User: The target is a DUF559 domain-containing protein from Alphaproteobacteria.

Target sequence: MRAPVLTQKRARSLRRAMTPPEAALWLRLRARKPGRSTFRRQHAVGPYILDFYCAALRLAVEIDGSTHLSEDAAAHDARRTAWLNAQGIEVIRIPAVDVLRDADTAAEYIWQVAAARLASRAQIP

Starting minibinder: ESLEELAERIVRRLARKNKEAAEFFRRKFRRAREQGDDGDMERLIKQAREFLAFLEEEEEEEEEEE

Predicted complex (target, then binder):
């Protein structure tokens, strides 16, 4: 009775458009450099779609003020963050205005957090 | 040529591909012009060109779905 593939394809098509701040940040995060982990864009985890996600570090990046998150407007930032933290995922939130002001600086901040997280994990077990 | 003329050309090119992005940049250019901030205008122009190039890359990737 259902057409799940068609519905999923339409939903993915509606979610694939990136806003200018999202694209600006993505262009910096997708660049591959030796020793850096890989981010994915628009990554689904549980009931949420994350703007960017690094699986190796369990690190999510979210742009505040992005229209990409409007589908769950009733979602509470605290509930979303708490659920992600319960999965071992750390969340970085960056205001869209900061990305637009200086996307390079925003990306460098993310990479600094990523490096610190990588170093912390290498210290422990 | 003026920064305003360049910004208008870029917005027109954006509007052919993504009208929402064109309006987004149009609002930013308007604000920067009202504030007399030429440095902000130059930064925004660079960002808009970058976004336009990104949209062109996305169109090429969509060809793989044929």
């Amino acid at each position: 009775m259902r057409a799940p593939v068609l519905t999923q394809k339409r939903a993915r098509s509606l979610r694939r458009a990136m806003t200018p701040p999202e694209a600006a940040l993505w262009l910096r995060l997708r660049a591959r450099k030796p020793g850096r982990s890989t981010f994915r864009r628009q990554h689904a985890v549980g009931p949420y779609i994350l703007d960017f996600y690094c699986a190796a570090l369990r690190l999510a990046v979210e742009i505040d003020g992005s229209t990409h998150l409007s589908e769950d407007a009733a979602a509470h930032d605290a509930r979303r963050t708490a659920w992600l933290n319960a999965q071992g995922i750390e969340v970085i939130r960056i205001p869209a205005v900061d990305v637009l002001r200086d996307a390079d600086t925003a990306a460098e901040y993310i990479w600094q957090v990523a490096a610190a997280r990588l170093a912390s994990r290498a210290q422990i077990p | 040529e003026s920064l305003e003329e360049l910004a208008e050309r870029i917005v027109r090119r954006l509007a052919r591909k993504n009208k929402e992005a064109a309006e987004f940049f149009r609002r930013k250019f308007r604000r920067a012009r009202e504030q007399g901030d030429d440095g902000d205008m130059e930064r925004l122009i660079k960002q808009a060109r970058e976004f336009l190039a990104f949209l062109e890359e996305e169109e090429e990737e969509e060809e793989e779905e044929e």

All structures and binding effects here are computed predictions, not experimental measurements.

Should I expect F54Y in the binder to leave binding intact, or change it?

Reply: Expect a change for the worse. On binder helix 3, F54 lies against the target's M18, A23, W26 and L27. Tyrosine keeps those contacts and adds a hydrogen bond to target R41, but that bond may not repay the cost of bringing a hydroxyl into a largely nonpolar patch. The starting sequence remains the working design.

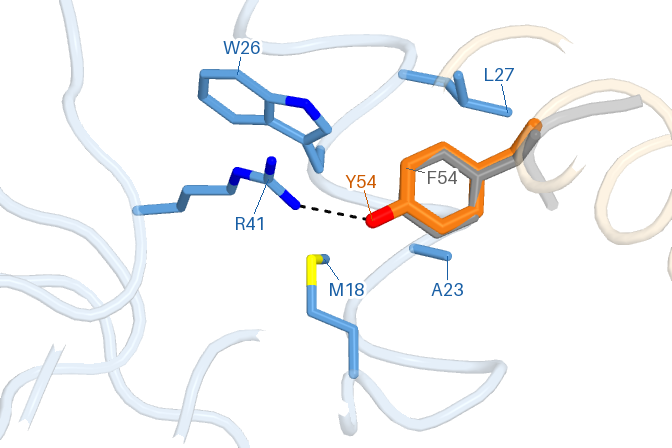
F54Y, with the old side chain in gray, the new one in orange, and target M18, A23, W26, L27 and R41 in blue. Here and below, any dashes link polar atoms that lie close in one sampled model; only those that persist from model to model count as bonds in the text.

User: Up, down, or flat: predicted binding after E50D?

Reply: Far down. E50, on binder helix 3, rests against target L27 and forms a salt bridge with target R28. With aspartate, the binder cannot be placed reliably. The charge is unchanged, so the shorter reach is the likely problem. E50 stays.

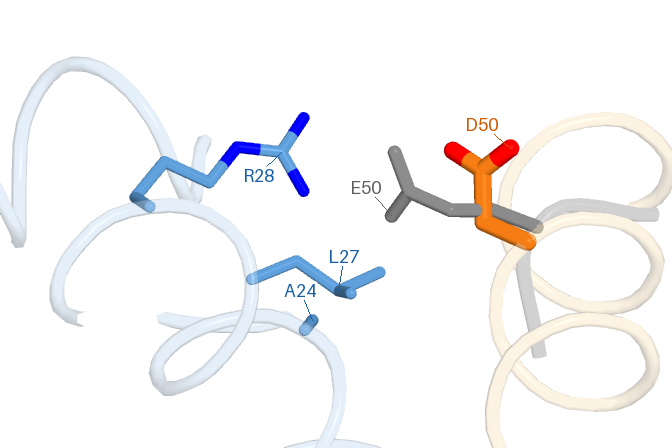
E50D, shown with target A24, L27 and R28.

User: With Q47E, is the binder predicted to become less sticky toward the target?

Reply: Yes, much less sticky in the prediction. Q47, on binder helix 3, touches target L100 and hydrogen-bonds to its backbone. The glutamate candidate has no dependable bound structure and is dropped. Plausibly, a negative charge that cannot donate a hydrogen bond sits badly beside a leucine and its backbone carbonyl.

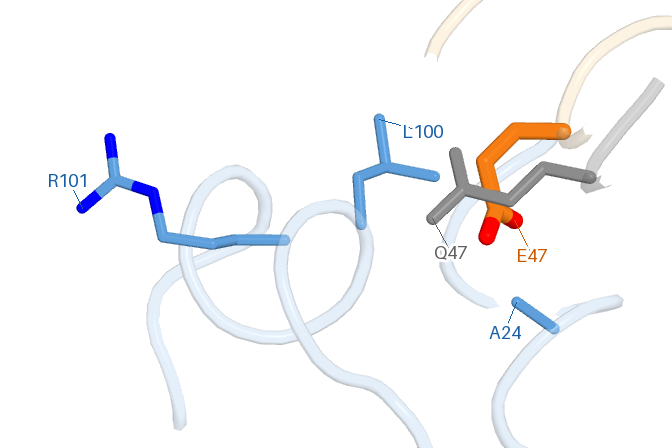
Q47E, shown with target A24, L100 and R101.

User: Does F24Y make this binder stickier?

Reply: No, it is predicted to be far less sticky. F24, on binder helix 2, nestles against the target's P20, P21 and L100, whereas the tyrosine candidate finds no convincing placement. Those nonpolar side chains offer a hydroxyl no partner, which may explain the loss. F24 stays.

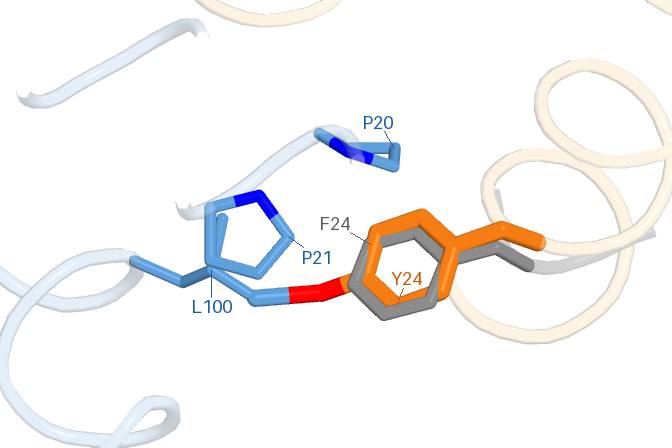
F24Y, shown with target P20, P21 and L100.

User: Should I expect Q47L to preserve binding, or change it?

Reply: Expect a change for the better. Leucine gives up glutamine's hydrogen bond to the backbone of target L100 but still leans against that residue. Together with the glutamate result, this suggests that nonpolar contact is worth more here than the hydrogen bond. Q47L enters the working design.

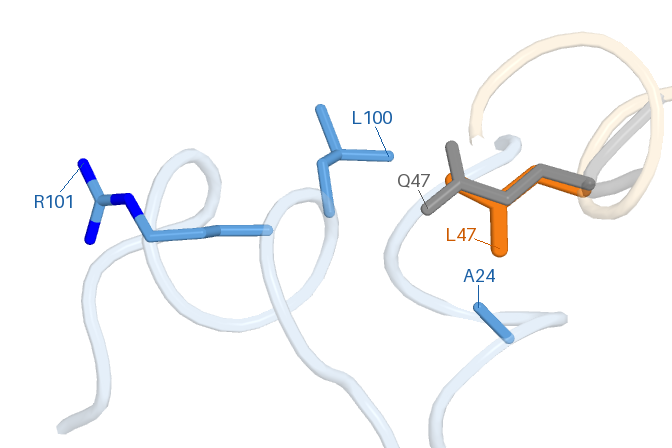
Q47L, shown with target A24, L100 and R101.

User: Up, down, or flat: predicted binding after F24Y on this new working design?

Reply: Sharply down. This time the candidate has a modelled position, with tyrosine touching target P20 and L100 just as phenylalanine does. The contacts alone do not explain the loss, though the cost of burying a hydroxyl would fit both attempts. F24 is kept.

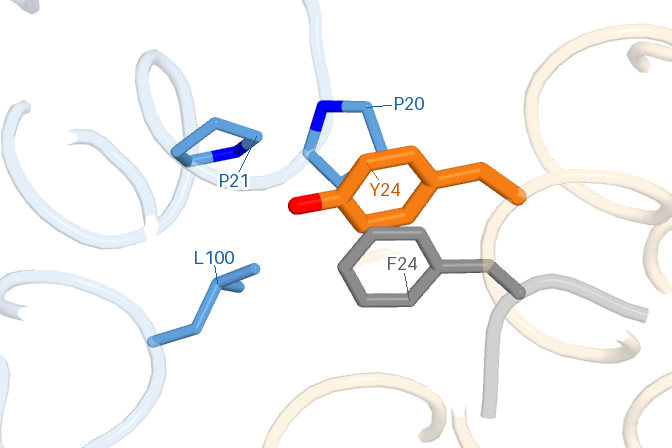
F24Y in the Q47L background, shown with target P20, P21 and L100.

User: With E42R, does the binder become less sticky?

Reply: No, it is predicted to be about equally sticky. Position 42 is on binder helix 3, but neither side chain makes lasting contact with the target, which is probably why reversing the charge matters so little. The working design keeps E42.

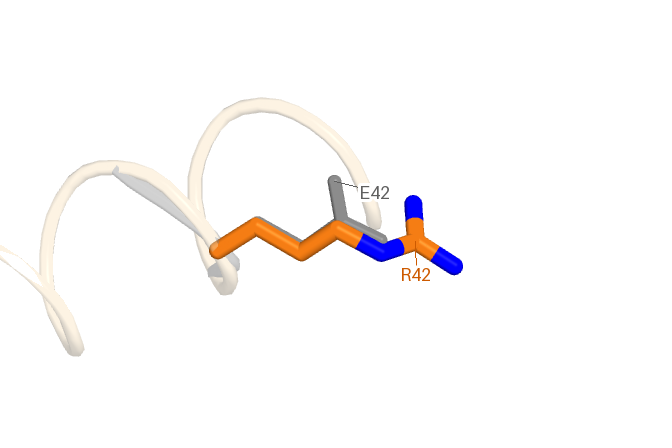
E42R, with the old binder laid onto the new pose and no target residue close enough to draw.

User: Does L14I make the binder stickier?

Reply: Yes, it is predicted to be stickier. Position 14, on binder helix 1, has no persistent target contact as leucine or isoleucine. Elsewhere, binder A21 gains contact with target P20, while binder F51 loses contact with target T19. Isoleucine branches closer to the backbone and might adjust how the helices settle together, but the contacts give no direct explanation. L14I joins Q47L in the working design.

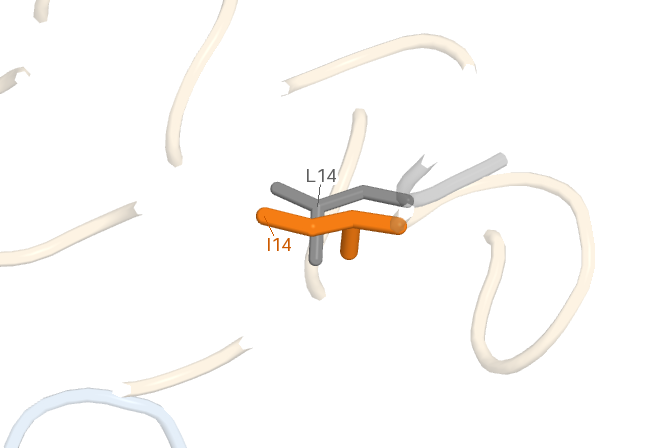
L14I, with no target residue close enough to draw.

User: Should I expect E50D to leave binding intact now, or change it?

Reply: Expect it to worsen. Binder E50 forms a salt bridge with target R28, whereas aspartate loses that bridge and only grazes target L27. Binder F54 gains contact with target W26, apparently without making up the difference. Again, glutamate's extra methylene seems to matter, and E50 stays.

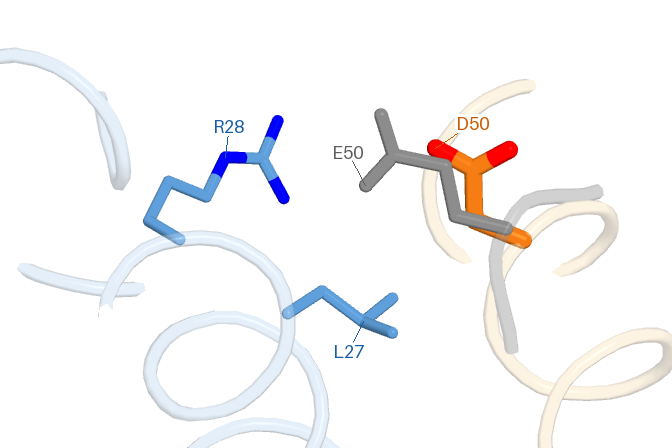
E50D in the L14I/Q47L background, shown with target L27 and R28.

User: Up, down, or flat: predicted binding after F51Y?

Reply: Roughly flat. F51, on binder helix 3, sits against target P20 and A23. Tyrosine keeps these contacts, reaches target T19 and hydrogen-bonds to the backbone of target M18, while binder R43 loses its contact with target R101. The hydroxyl finds a partner, but gains and costs may cancel. The substitution is not carried forward.

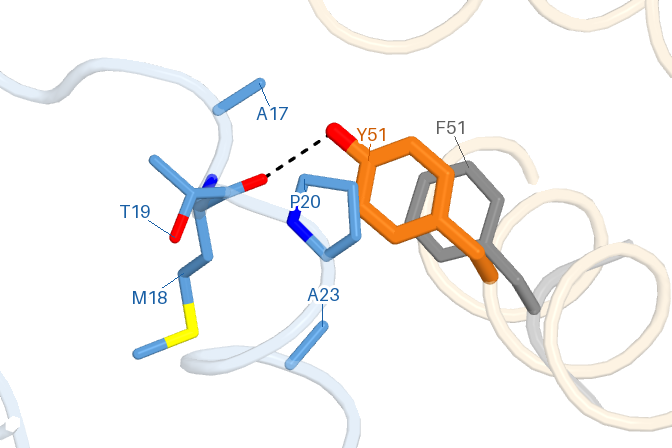
F51Y, shown with target A17, M18, T19, P20 and A23.

User: With E57P, does the binder become less sticky?

Reply: Yes, it is predicted to be much less sticky. E57, on binder helix 3, forms a salt bridge with target R30. Proline touches target R15 instead, and the bridge between binder E58 and target R41 also disappears. Binder N18 gains a hydrogen bond to the backbone of target R16, and binder F54 picks up target R15 and W26. Proline lacks the backbone NH that a helix relies on, so it probably distorts this stretch and shifts the interface. E57 stays.

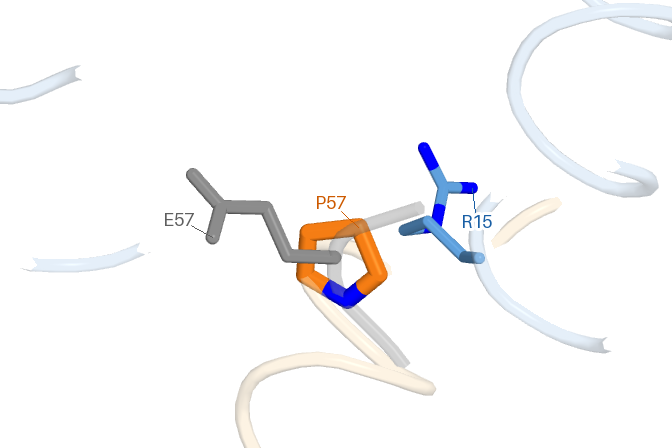
E57P, shown with target R15 and the old binder laid onto the new pose.

User: Does E56I make the binder stickier?

Reply: No, predicted binding is about the same. Although position 56 neighbours E57 on binder helix 3, neither glutamate nor isoleucine steadily engages the target. Consecutive helical residues point in different directions, so the added nonpolar surface probably goes unused. E56 stays.

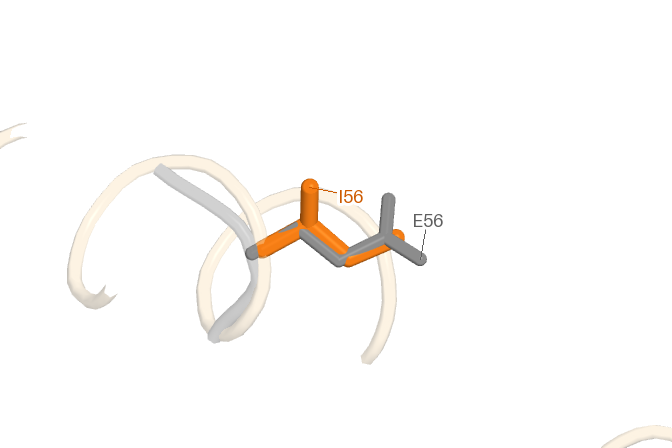
E56I, with no target residue close enough to draw.

User: Should I expect L47V to leave binding intact, or change it?

Reply: Expect it to stay essentially intact. Binder L47 rests on target L100, while the shorter valine only brushes it, and binder F54 gains contact with target W26. Given the glutamine and glutamate results, nonpolar character may matter more at position 47 than exact size. The working design retains L47.

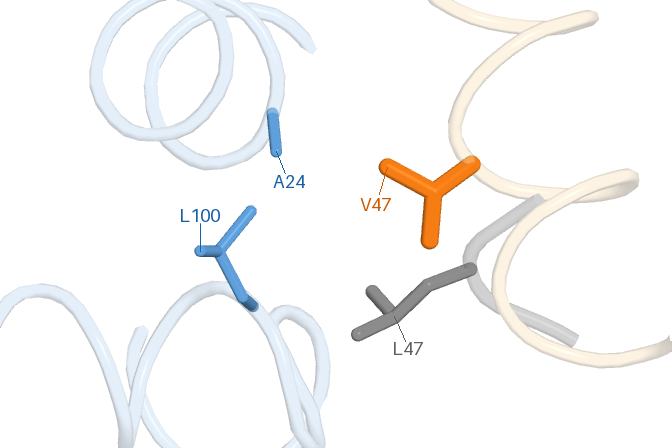
L47V, shown with target A24 and L100.

User: Up, down, or flat: predicted binding after A21G?

Reply: About flat. A21, on binder helix 2, touches target P20. Glycine hardly reaches it, and binder F54 gains contact with target W26. The alanine methyl appears dispensable, which also cautions against crediting it for the predicted gain from L14I. A21 stays.

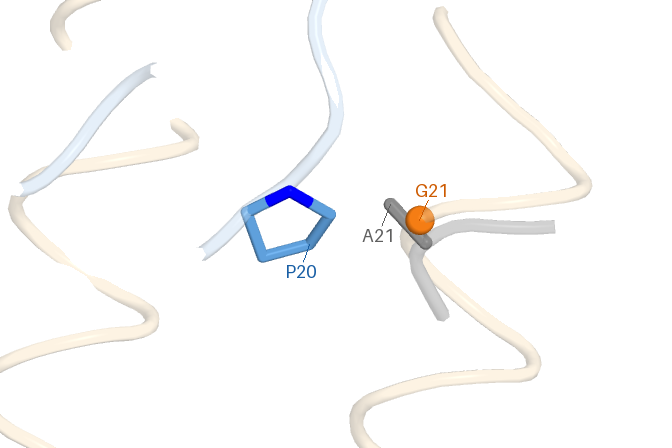
A21G, shown with target P20.

User: With N18L, does the binder become less sticky?

Reply: Yes, far less sticky by prediction. N18 lies in a binder loop and only skims target M18, yet the leucine candidate has no trustworthy bound arrangement. So faint a contact does not explain the result. Asparagine can adopt turn conformations that leucine disfavors, so it may support the loop's shape. N18 is kept.

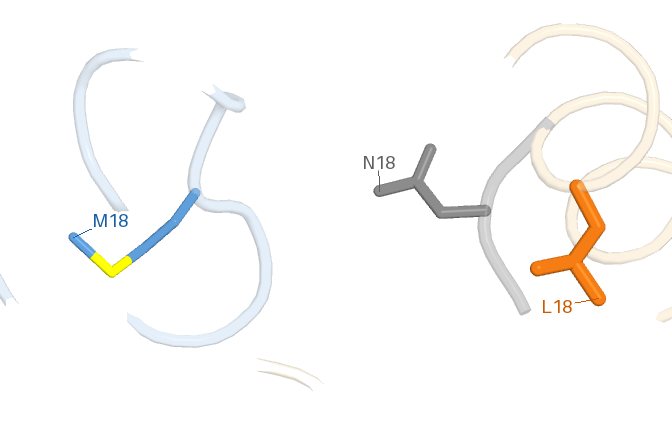
N18L, shown with target M18 and the variant laid onto the earlier design's pose.

User: Does F54D make the binder stickier?

Reply: No, it is predicted to be far less sticky. In the working design, F54 covers target M18, A23 and L27, and with aspartate no reliable complex emerges. Despite the nearby target arginines, a small charged side chain probably cannot replace an aromatic ring on this nonpolar patch. F54 stays.

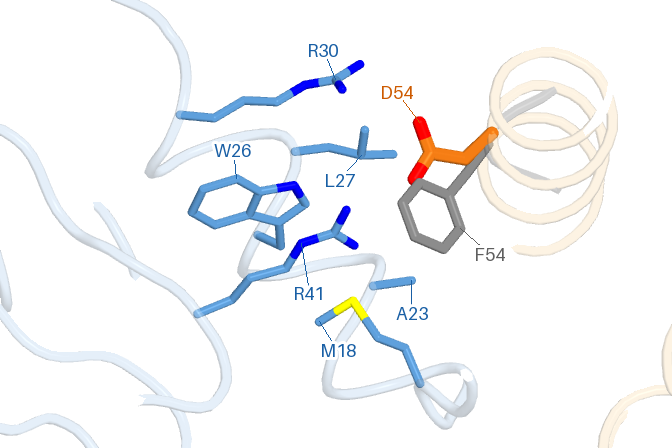
F54D, shown with target M18, A23, W26, L27, R30 and R41 and the variant laid onto the earlier design's pose.

User: Which design comes out best overall?

Reply: L14I/Q47L, which is predicted to bind far better than the start and has a confidently modelled interface.

Final sequence: ESLEELAERIVRRIARKNKEAAEFFRRKFRRAREQGDDGDMERLIKLAREFLAFLEEEEEEEEEEE

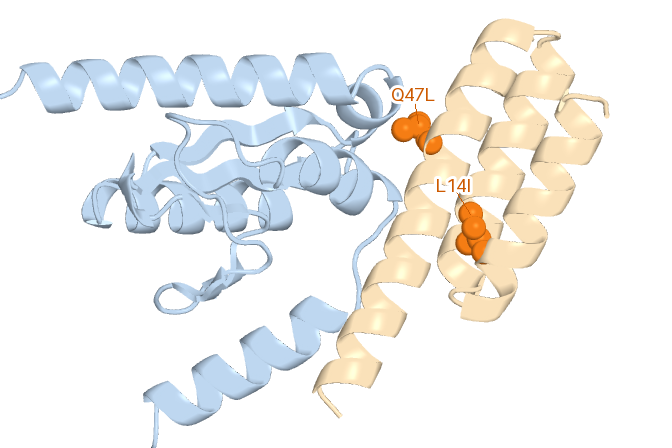
The whole final complex, with the target in pale blue, the binder in pale orange and the L14I/Q47L side chains as orange spheres.

User: What does this target want from a binder?

Reply: The predictions favor a nonpolar face flanked by polar contacts. Binder F24 covers target P20, P21 and L100, binder F25 and F51 gather around target P20, and binder F54 covers target M18, A23 and L27. Phenylalanine is preferred at 24 and 54, while 51 also accepts tyrosine. Position 47 favors leucine or valine beside target L100, whose backbone hydrogen-bonds to binder R43.

Binder glutamates 50, 57 and 58 pair with target R28, R30 and R41, respectively, although E58, like F25 and R43, is untested by substitution. Outside the main contacts, the predictions favor isoleucine at binder position 14 and asparagine at 18.

They argue against tyrosine at 24 or 54, negative charge at 47 or 54, a shorter acid at 50, leucine at loop position 18, and proline at helical position 57.